# Shaping a minibinder against a Mesorhizobium carbohydrate-binding protein

The target is a family V/XII carbohydrate-binding protein from an unclassified Mesorhizobium, possibly just one domain of it: MADMHAQLAWLSERCGALEACVKELQERPVAQYRGVWANEETYKRGDMTTFGGSTWHCELDSSRGVRPGDGIGWRLMVKKGRDGRDAR

The starting design is an 89-residue minibinder: SIQRRRVQRLIDAAKSLLQAARDGDEDKKREYERRLIRAHNDAQRALKAMPGAREFFFQFFNRFSKAINKGKYDRAERLIRKAERRARQ

A model of the two together, with the target as the first chain:
Amino acid sequence: MADMHAQLAWLSERCGALEACVKELQERPVAQYRGVWANEETYKRGDMTTFGGSTWHCELDSSRGVRPGDGIGWRLMVKKGRDGRDAR
Amino acid sequence: SIQRRRVQRLIDAAKSLLQAARDGDEDKKREYERRLIRAHNDAQRALKAMPGAREFFFQFFNRFSKAINKGKYDRAERLIRKAERRARQ
Repeated sequence: MADMHAQLAWLSERCGALEACVKELQERPVAQYRGVWANEETYKRGDMTTFGGSTWHCELDSSRGVRPGDGIGWRLMVKKGRDGRDAR
Repeated sequence: SIQRRRVQRLIDAAKSLLQAARDGDEDKKREYERRLIRAHNDAQRALKAMPGAREFFFQFFNRFSKAINKGKYDRAERLIRKAERRARQ
């Protein structure tokens, strides 16, 4: 007969590892549309904004004071620009 | 320290990006932009307990990235030198 205490210890350890994994996944940024970009707002990685008719995705853990397209850290998500290269 | 290493990695990524931008090498520029983003995020996390330094390097990234995007490479270089001086503190 398998040792019930050893099985409980193994299961407890597995549950703890799974809880840690779930916590890590829950701490990952969730993509959210935040509306039109605003200078006073702080954006997180995964946030999306509209600016200049385009949709942009924030790649920084924290972004404040940088317009999409004006600096590094905003990725153009939707290519709906007038000439197909829209960065204006 | 972890903080100094993360800050140095950020500065090194900025130097590489500036060189790629000056060279007109778009493939390398794109590669180093990704590295700069990652290094910046890492440095910001490492500096959580040092809010003065955290704010300084937050503003460094903002100003440096704007300078690169506008082709103001002399300004970008001056920003790197200022960041190097701060990192030695």

The site is made of loops, chiefly target residues E59 to I72 and the adjoining G73. They offer a few hydrophobic side chains (L60, V66, I72), several charges and accessible backbone. The binder meets them with helices 2 and 3. All structures and binding effects here are computed, and none has been measured. Each round modifies the baseline, meaning the best design so far.

## Round 1: L36F and S65N

My read on L36F with S65N is a predicted loss of affinity. Binder L36, on helix 2, only grazes target I72, while S65, on helix 3, nestles against target G71 and I72 and hydrogen-bonds to the I72 backbone. The variant cannot be placed reliably. Both replacements add bulk near I72, so crowding is plausible, but either could be responsible.

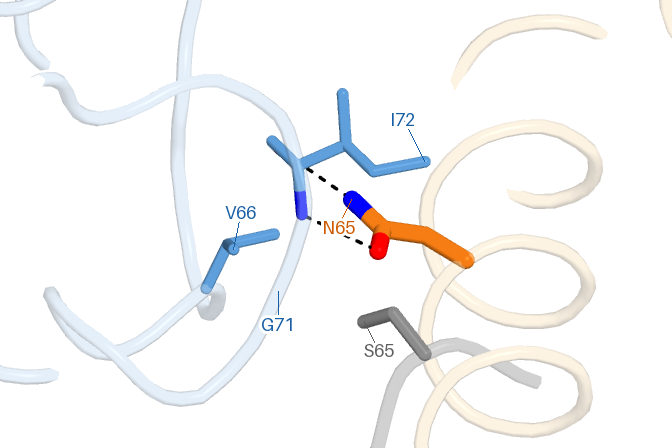
S65N beside target V66, G71 and I72, with the old side chain gray, the new one orange and target residues blue. In every panel, a dashed line is a polar contact in that particular model; a bond that most other predictions lack is treated as absent in the text.

## Round 2: F61L and N69G

With F61L and N69G, predicted binding decreases sharply. On helix 3, F61 lies against target L60 and I72, and N69 hydrogen-bonds to the backbone of target G69 and D70. The variant has no dependable pose. Leucine offers less hydrophobic surface, and glycine gives up the side chain and favors helices poorly, so both are suspects.

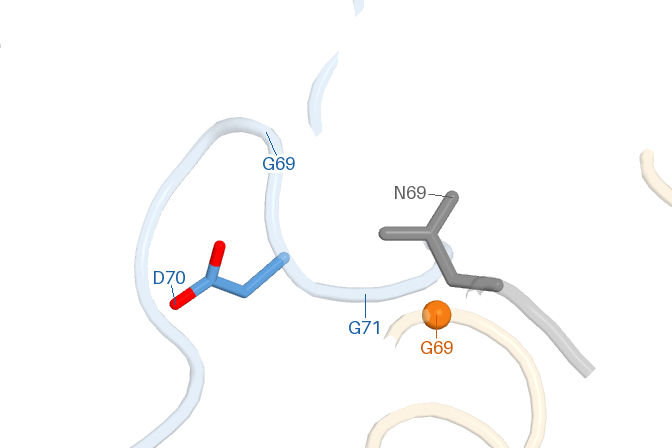
N69G near target G69, D70 and G71.

## Round 3: F58Y and S65N

Placed in the baseline, F58Y and S65N shift modelled binding very unfavorably. Binder F58, on helix 3, covers target S62, S63 and R64. Tyrosine adds a hydroxyl that needs room and a partner, but with no trustworthy pose, and asparagine again at 65, I cannot blame the ring.

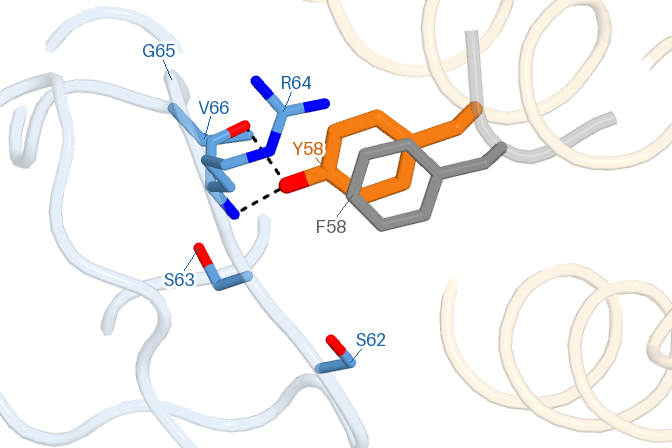
F58Y beside target S62 through V66.

## Round 4: F58H and S65D

Once F58H and S65D are made, the binder is expected to grip more loosely. Its position on the target becomes uncertain. Histidine is smaller and more polar than the ring lying over target S62 to R64, and aspartate brings a charge to serine's spot against the target backbone. Either could be costly.

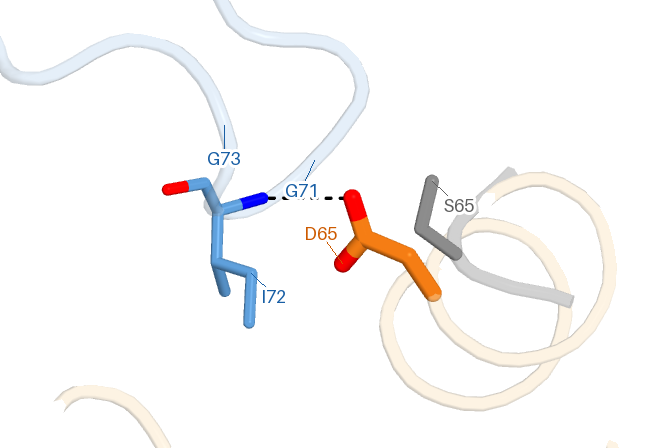
S65D near target G71, I72 and G73.

## Round 5: F58L and N69H

For F58L with N69H, the computed verdict is a large loss. Again no reliable complex emerges. Leucine lacks the flat face that F58 presents to the target, and histidine may not reproduce the backbone hydrogen bonds of N69, though their effects cannot be separated.

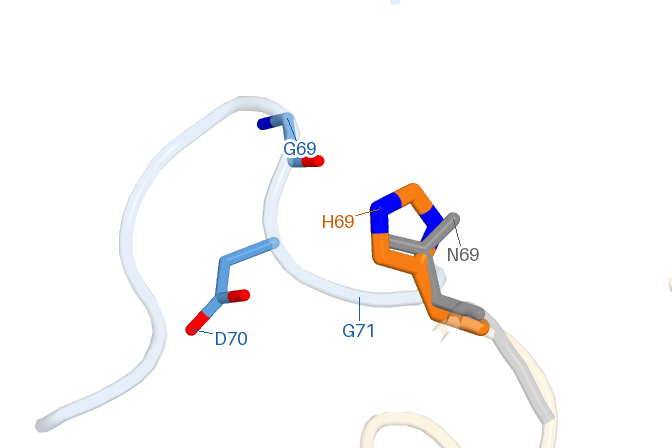
N69H near target G69, D70 and G71.

## Round 6: E33L

I read E33L as a large drop in predicted affinity. Binder E33, on helix 2, rests against target I72, so leucine looks like a natural partner, yet the variant finds no convincing pose. The contacts do not explain this; the carboxylate may matter within the binder, whose nearby sequence is rich in lysine and arginine.

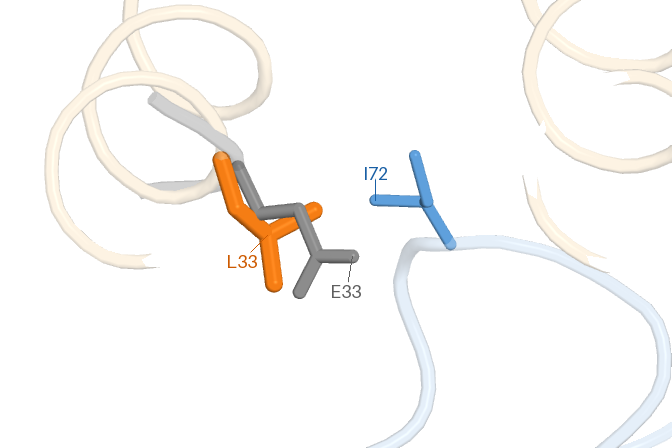
E33L next to target I72.

## Round 7: N69R

N69R increases predicted binding and joins the baseline. Asparagine touches target D70 and hydrogen-bonds to the G69 and D70 backbone. Arginine instead lies along D70, G71 and I72 and bonds to the G71 backbone. I infer that its long chain covers more of the loop while keeping a polar anchor. No salt bridge to D70 appears.

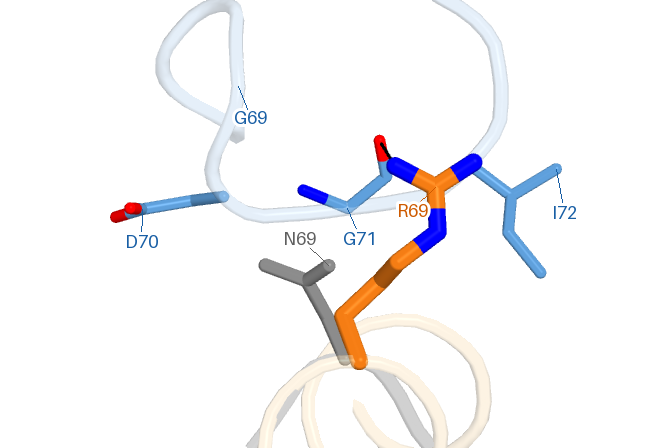
N69R with target G69, D70, G71 and I72.

## Round 8: S65T

In the new baseline, S65T moves predicted binding the wrong way. Threonine keeps serine's contacts with target G71 and I72, including the backbone hydrogen bond, but binder R69 loses touch with I72. One extra methyl group seems enough to disturb this corner, consistent with the poor showing of the pairs containing N65 or D65.

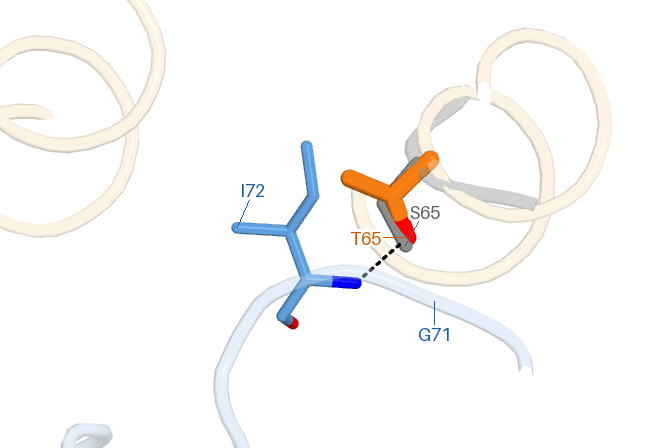
S65T against target G71 and I72.

## Round 9: N41H

With N41H, the binder is predicted to hold the target less tightly. At this helix 2 position, both residues touch target L60 and D61 and hydrogen-bond to the D61 backbone. However, binder I37 loses its contact with target E59, suggesting that the bulkier ring nudges the helix away from the loop.

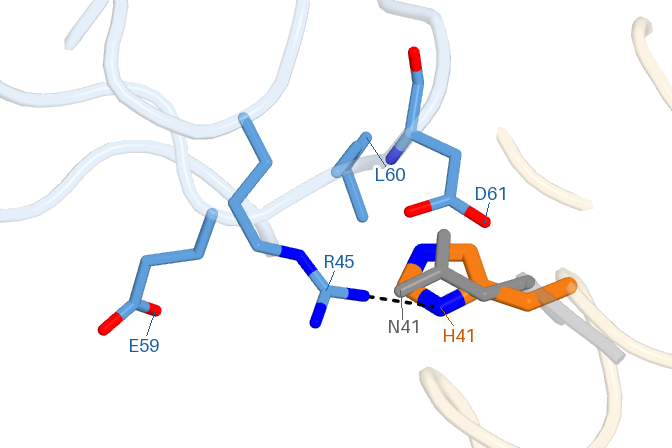
N41H among target R45, E59, L60 and D61.

## Round 10: H40E and F61Y

The computed verdict on H40E with F61Y is a gain, and both are carried forward. On helix 2, E40 settles against target L60, which histidine only brushed. Y61 retains the ring's contacts with L60 and I72 and adds a hydrogen bond to the I72 backbone.

Binder I68 now reaches I72 as well, while I37 lets go of target L60 and F58 of target S62. The new hydrogen bond is an attractive explanation, but neither replacement is tested alone.

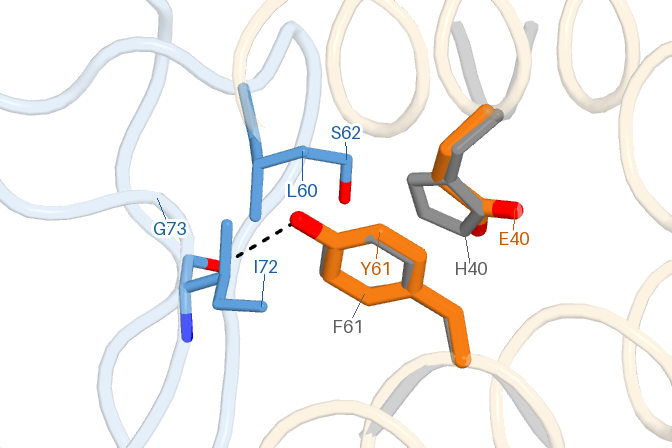
F61Y and H40E with target L60, S62, I72 and G73.

## Round 11: K66V

My reading of K66V is a gain in predicted affinity, so it enters the baseline. Binder position 66, on helix 3, touches the target's own V66 both before and after. The contacts alone do not explain the gain, though a compact hydrophobic group plausibly suits a valine partner better than a flexible, charged lysine does.

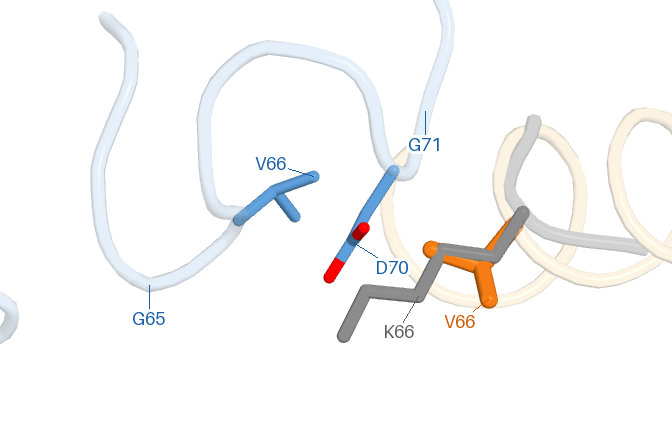
Binder K66V near target G65, V66, D70 and G71.

## Round 12: I37R

Predicted binding falls steeply with I37R. Binder I37, on helix 2, fits against target E59, I72 and G73. Arginine might seem a match for E59, but the variant cannot be docked with confidence. The spot probably needs a fitted hydrophobic shape more than a complementary charge.

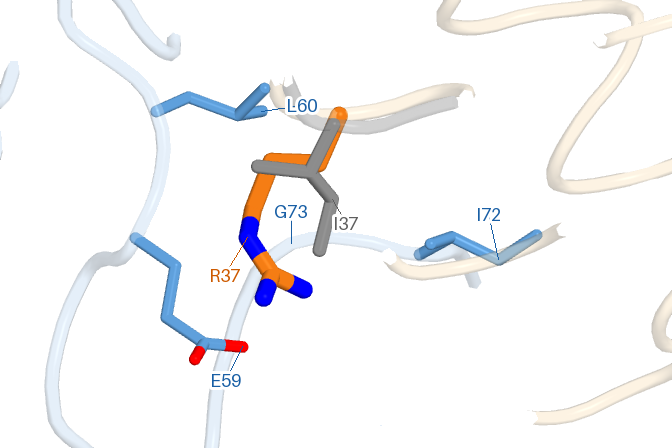
I37R, laid onto the earlier design's pose, near target E59, L60, I72 and G73.

## Round 13: I37V and F58H

Together, I37V and F58H push modelled binding far below the baseline. V37 keeps target E59 but loses I72 and G73, and H58 only skims S62 and R64. Binder Y61 also stops packing against I72, and the two V66 side chains separate. Shrinking side chains on both helices seems to loosen the whole interface, with the share of each unknown.

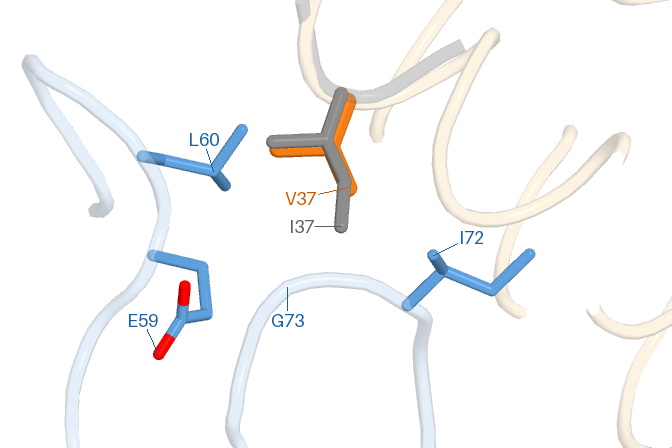
I37V with target E59, L60, I72 and G73.

## Round 14: R69L

After R69L, the expected grip is weaker. Leucine still touches target G71 and I72 but gives up D70 and the hydrogen bond to the G71 backbone, and the contact between binder and target V66 disappears. Hydrophobic cover apparently supplies only part of what arginine offers; its reach and polar tip seem to count too.

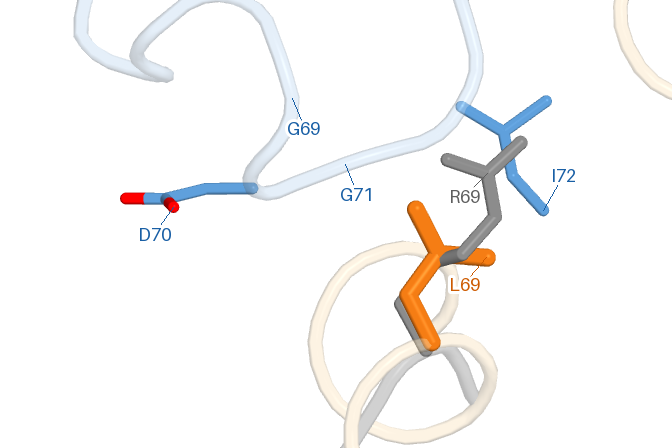
R69L beside target G69, D70, G71 and I72.

## Round 15: E55N and V66Y

E55N with V66Y comes out as a large predicted loss. Binder E55, on helix 3, forms a salt bridge with target R64, whereas asparagine makes no lasting contact. Y66 leaves target V66 and merely grazes D70, and binder S65 loses target G71. The missing charge pair and the oversized ring could each contribute.

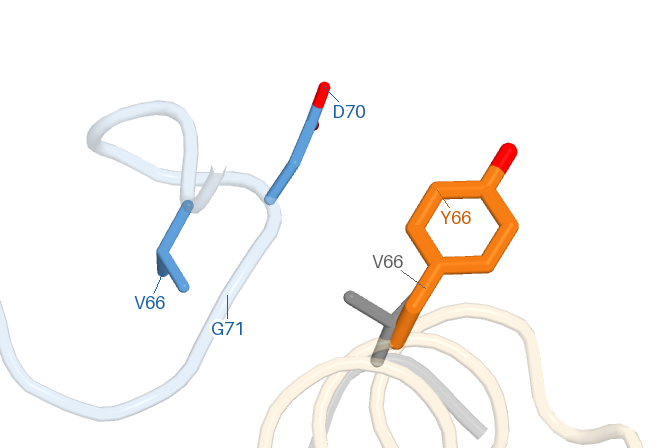
Binder V66Y near target V66, D70 and G71.

## Round 16: F58Q

I read F58Q as lowering predicted affinity. Glutamine hydrogen-bonds to target S62 but gives up the ring's packing against S62 and R64, and the two V66 residues again part. Here position 58 changes alone, and a new hydrogen bond apparently cannot repay the lost nonpolar face. That fits the earlier pairs, in which no substitute for phenylalanine accompanies a gain.

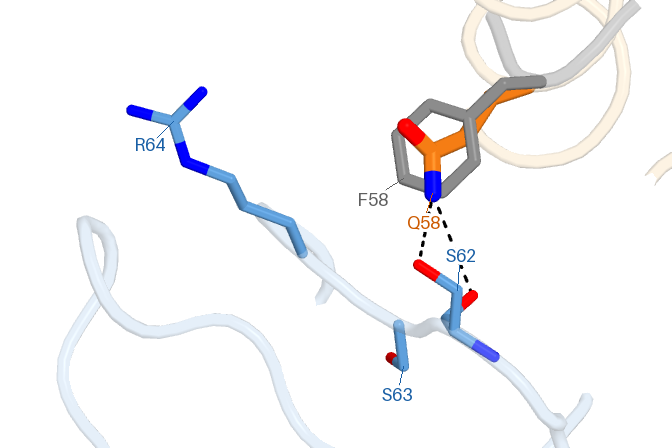
F58Q against target S62, S63 and R64.

## Round 17: E33L and I37V

Computed binding decreases greatly with E33L and I37V. L33 touches target I72 as glutamate does, but V37 again loses I72 and G73. Across on helix 3, binder V66 loses target V66, and R69 loses both its packing and its hydrogen bond at target G71. Since E33L already fares badly alone in an earlier baseline, valine cannot take all the blame.

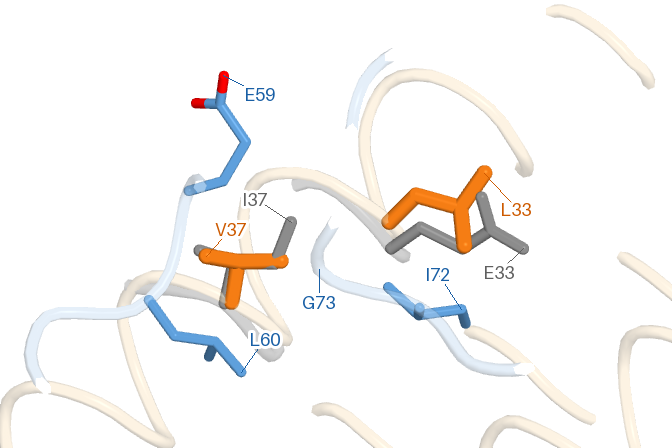
I37V and E33L with target E59, L60, I72 and G73.

## Round 18: I37F

Put into the baseline, I37F shifts predicted binding strongly for the worse. The isoleucine contacts with target E59, I72 and G73 give way to an unresolved pose. Hydrophobicity alone is evidently insufficient: phenylalanine and arginine are probably too large here, while valine appears to fall short of I72.

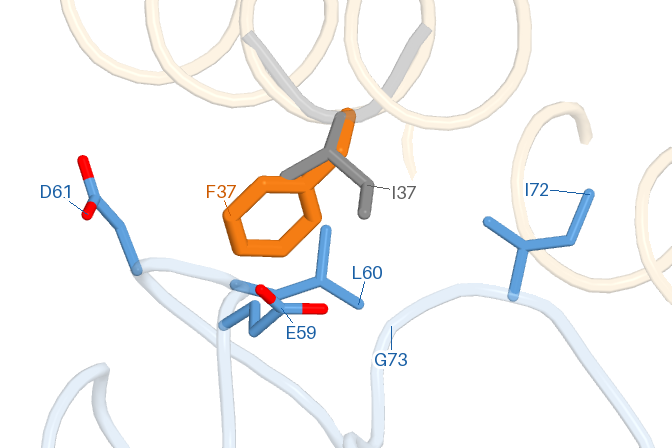
I37F, laid onto the earlier design's pose, near target E59, L60, D61, I72 and G73.

## Round 19: R45N

With R45N, the binder is expected to grip about as tightly as before, and the baseline stands. Binder R45, on helix 2, forms a salt bridge with target D61 but also sits close to the target's own R45. Asparagine makes no persistent contact, so removing the attraction and the repulsion may roughly cancel.

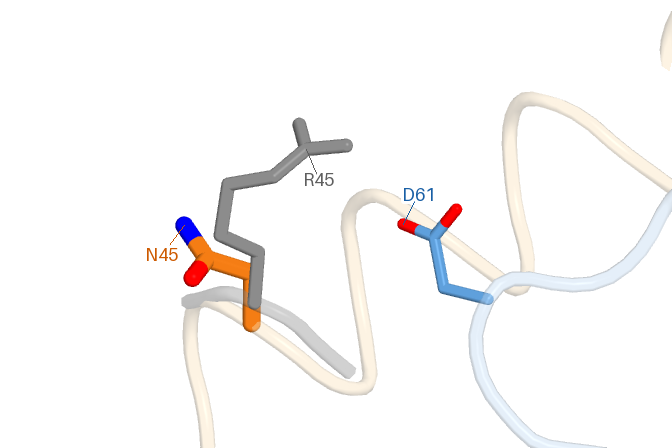
Binder R45N near target D61.

## What this target wants from a binder

The best design carries H40E, F61Y, K66V and N69R, has a confidently modelled interface, and is predicted to bind far better than the start: SIQRRRVQRLIDAAKSLLQAARDGDEDKKREYERRLIRAENDAQRALKAMPGAREFFFQFYNRFSVAIRKGKYDRAERLIRKAERRARQ

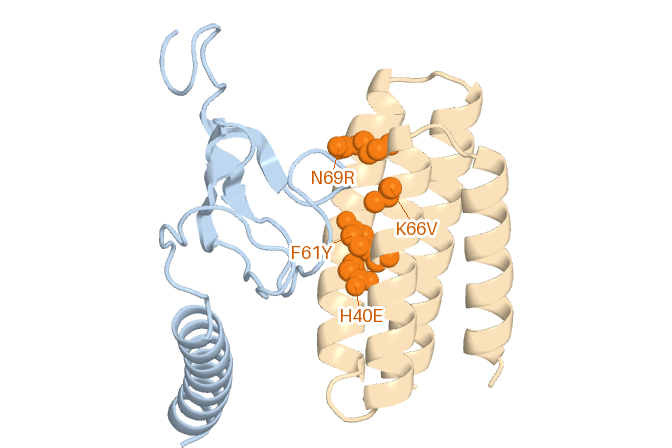
The final complex, with the target pale blue, the binder pale orange and side chains that differ from the start as orange spheres.

The predictions favor a close fit around target I72, which binder E33, I37, Y61, S65, I68 and R69 all touch. Position 37 prefers isoleucine, 65 a small serine, and 33 its glutamate over leucine. Y61, S65 and R69 combine packing with hydrogen bonds to the target backbone, a useful pairing on a glycine-rich loop.

Along the rest of the site, the models favor a compact asparagine at binder 41 against target L60 and D61, phenylalanine at 58 over target S62 and R64, and valine at 66 against target V66. E40 and Y61 are supported only as a pair. The E55 salt bridge to target R64 looks worth keeping, though it is never tested alone, and N62, which bonds to the R64 backbone, is never varied. Binder R45 appears dispensable.

The predictions argue against extra bulk at 37, 41 and 65, against trading the ring at 58 for a polar group, and against a purely hydrophobic residue in place of R69. Even a replacement that keeps its own contacts can cost a neighboring residue its hold on these loops.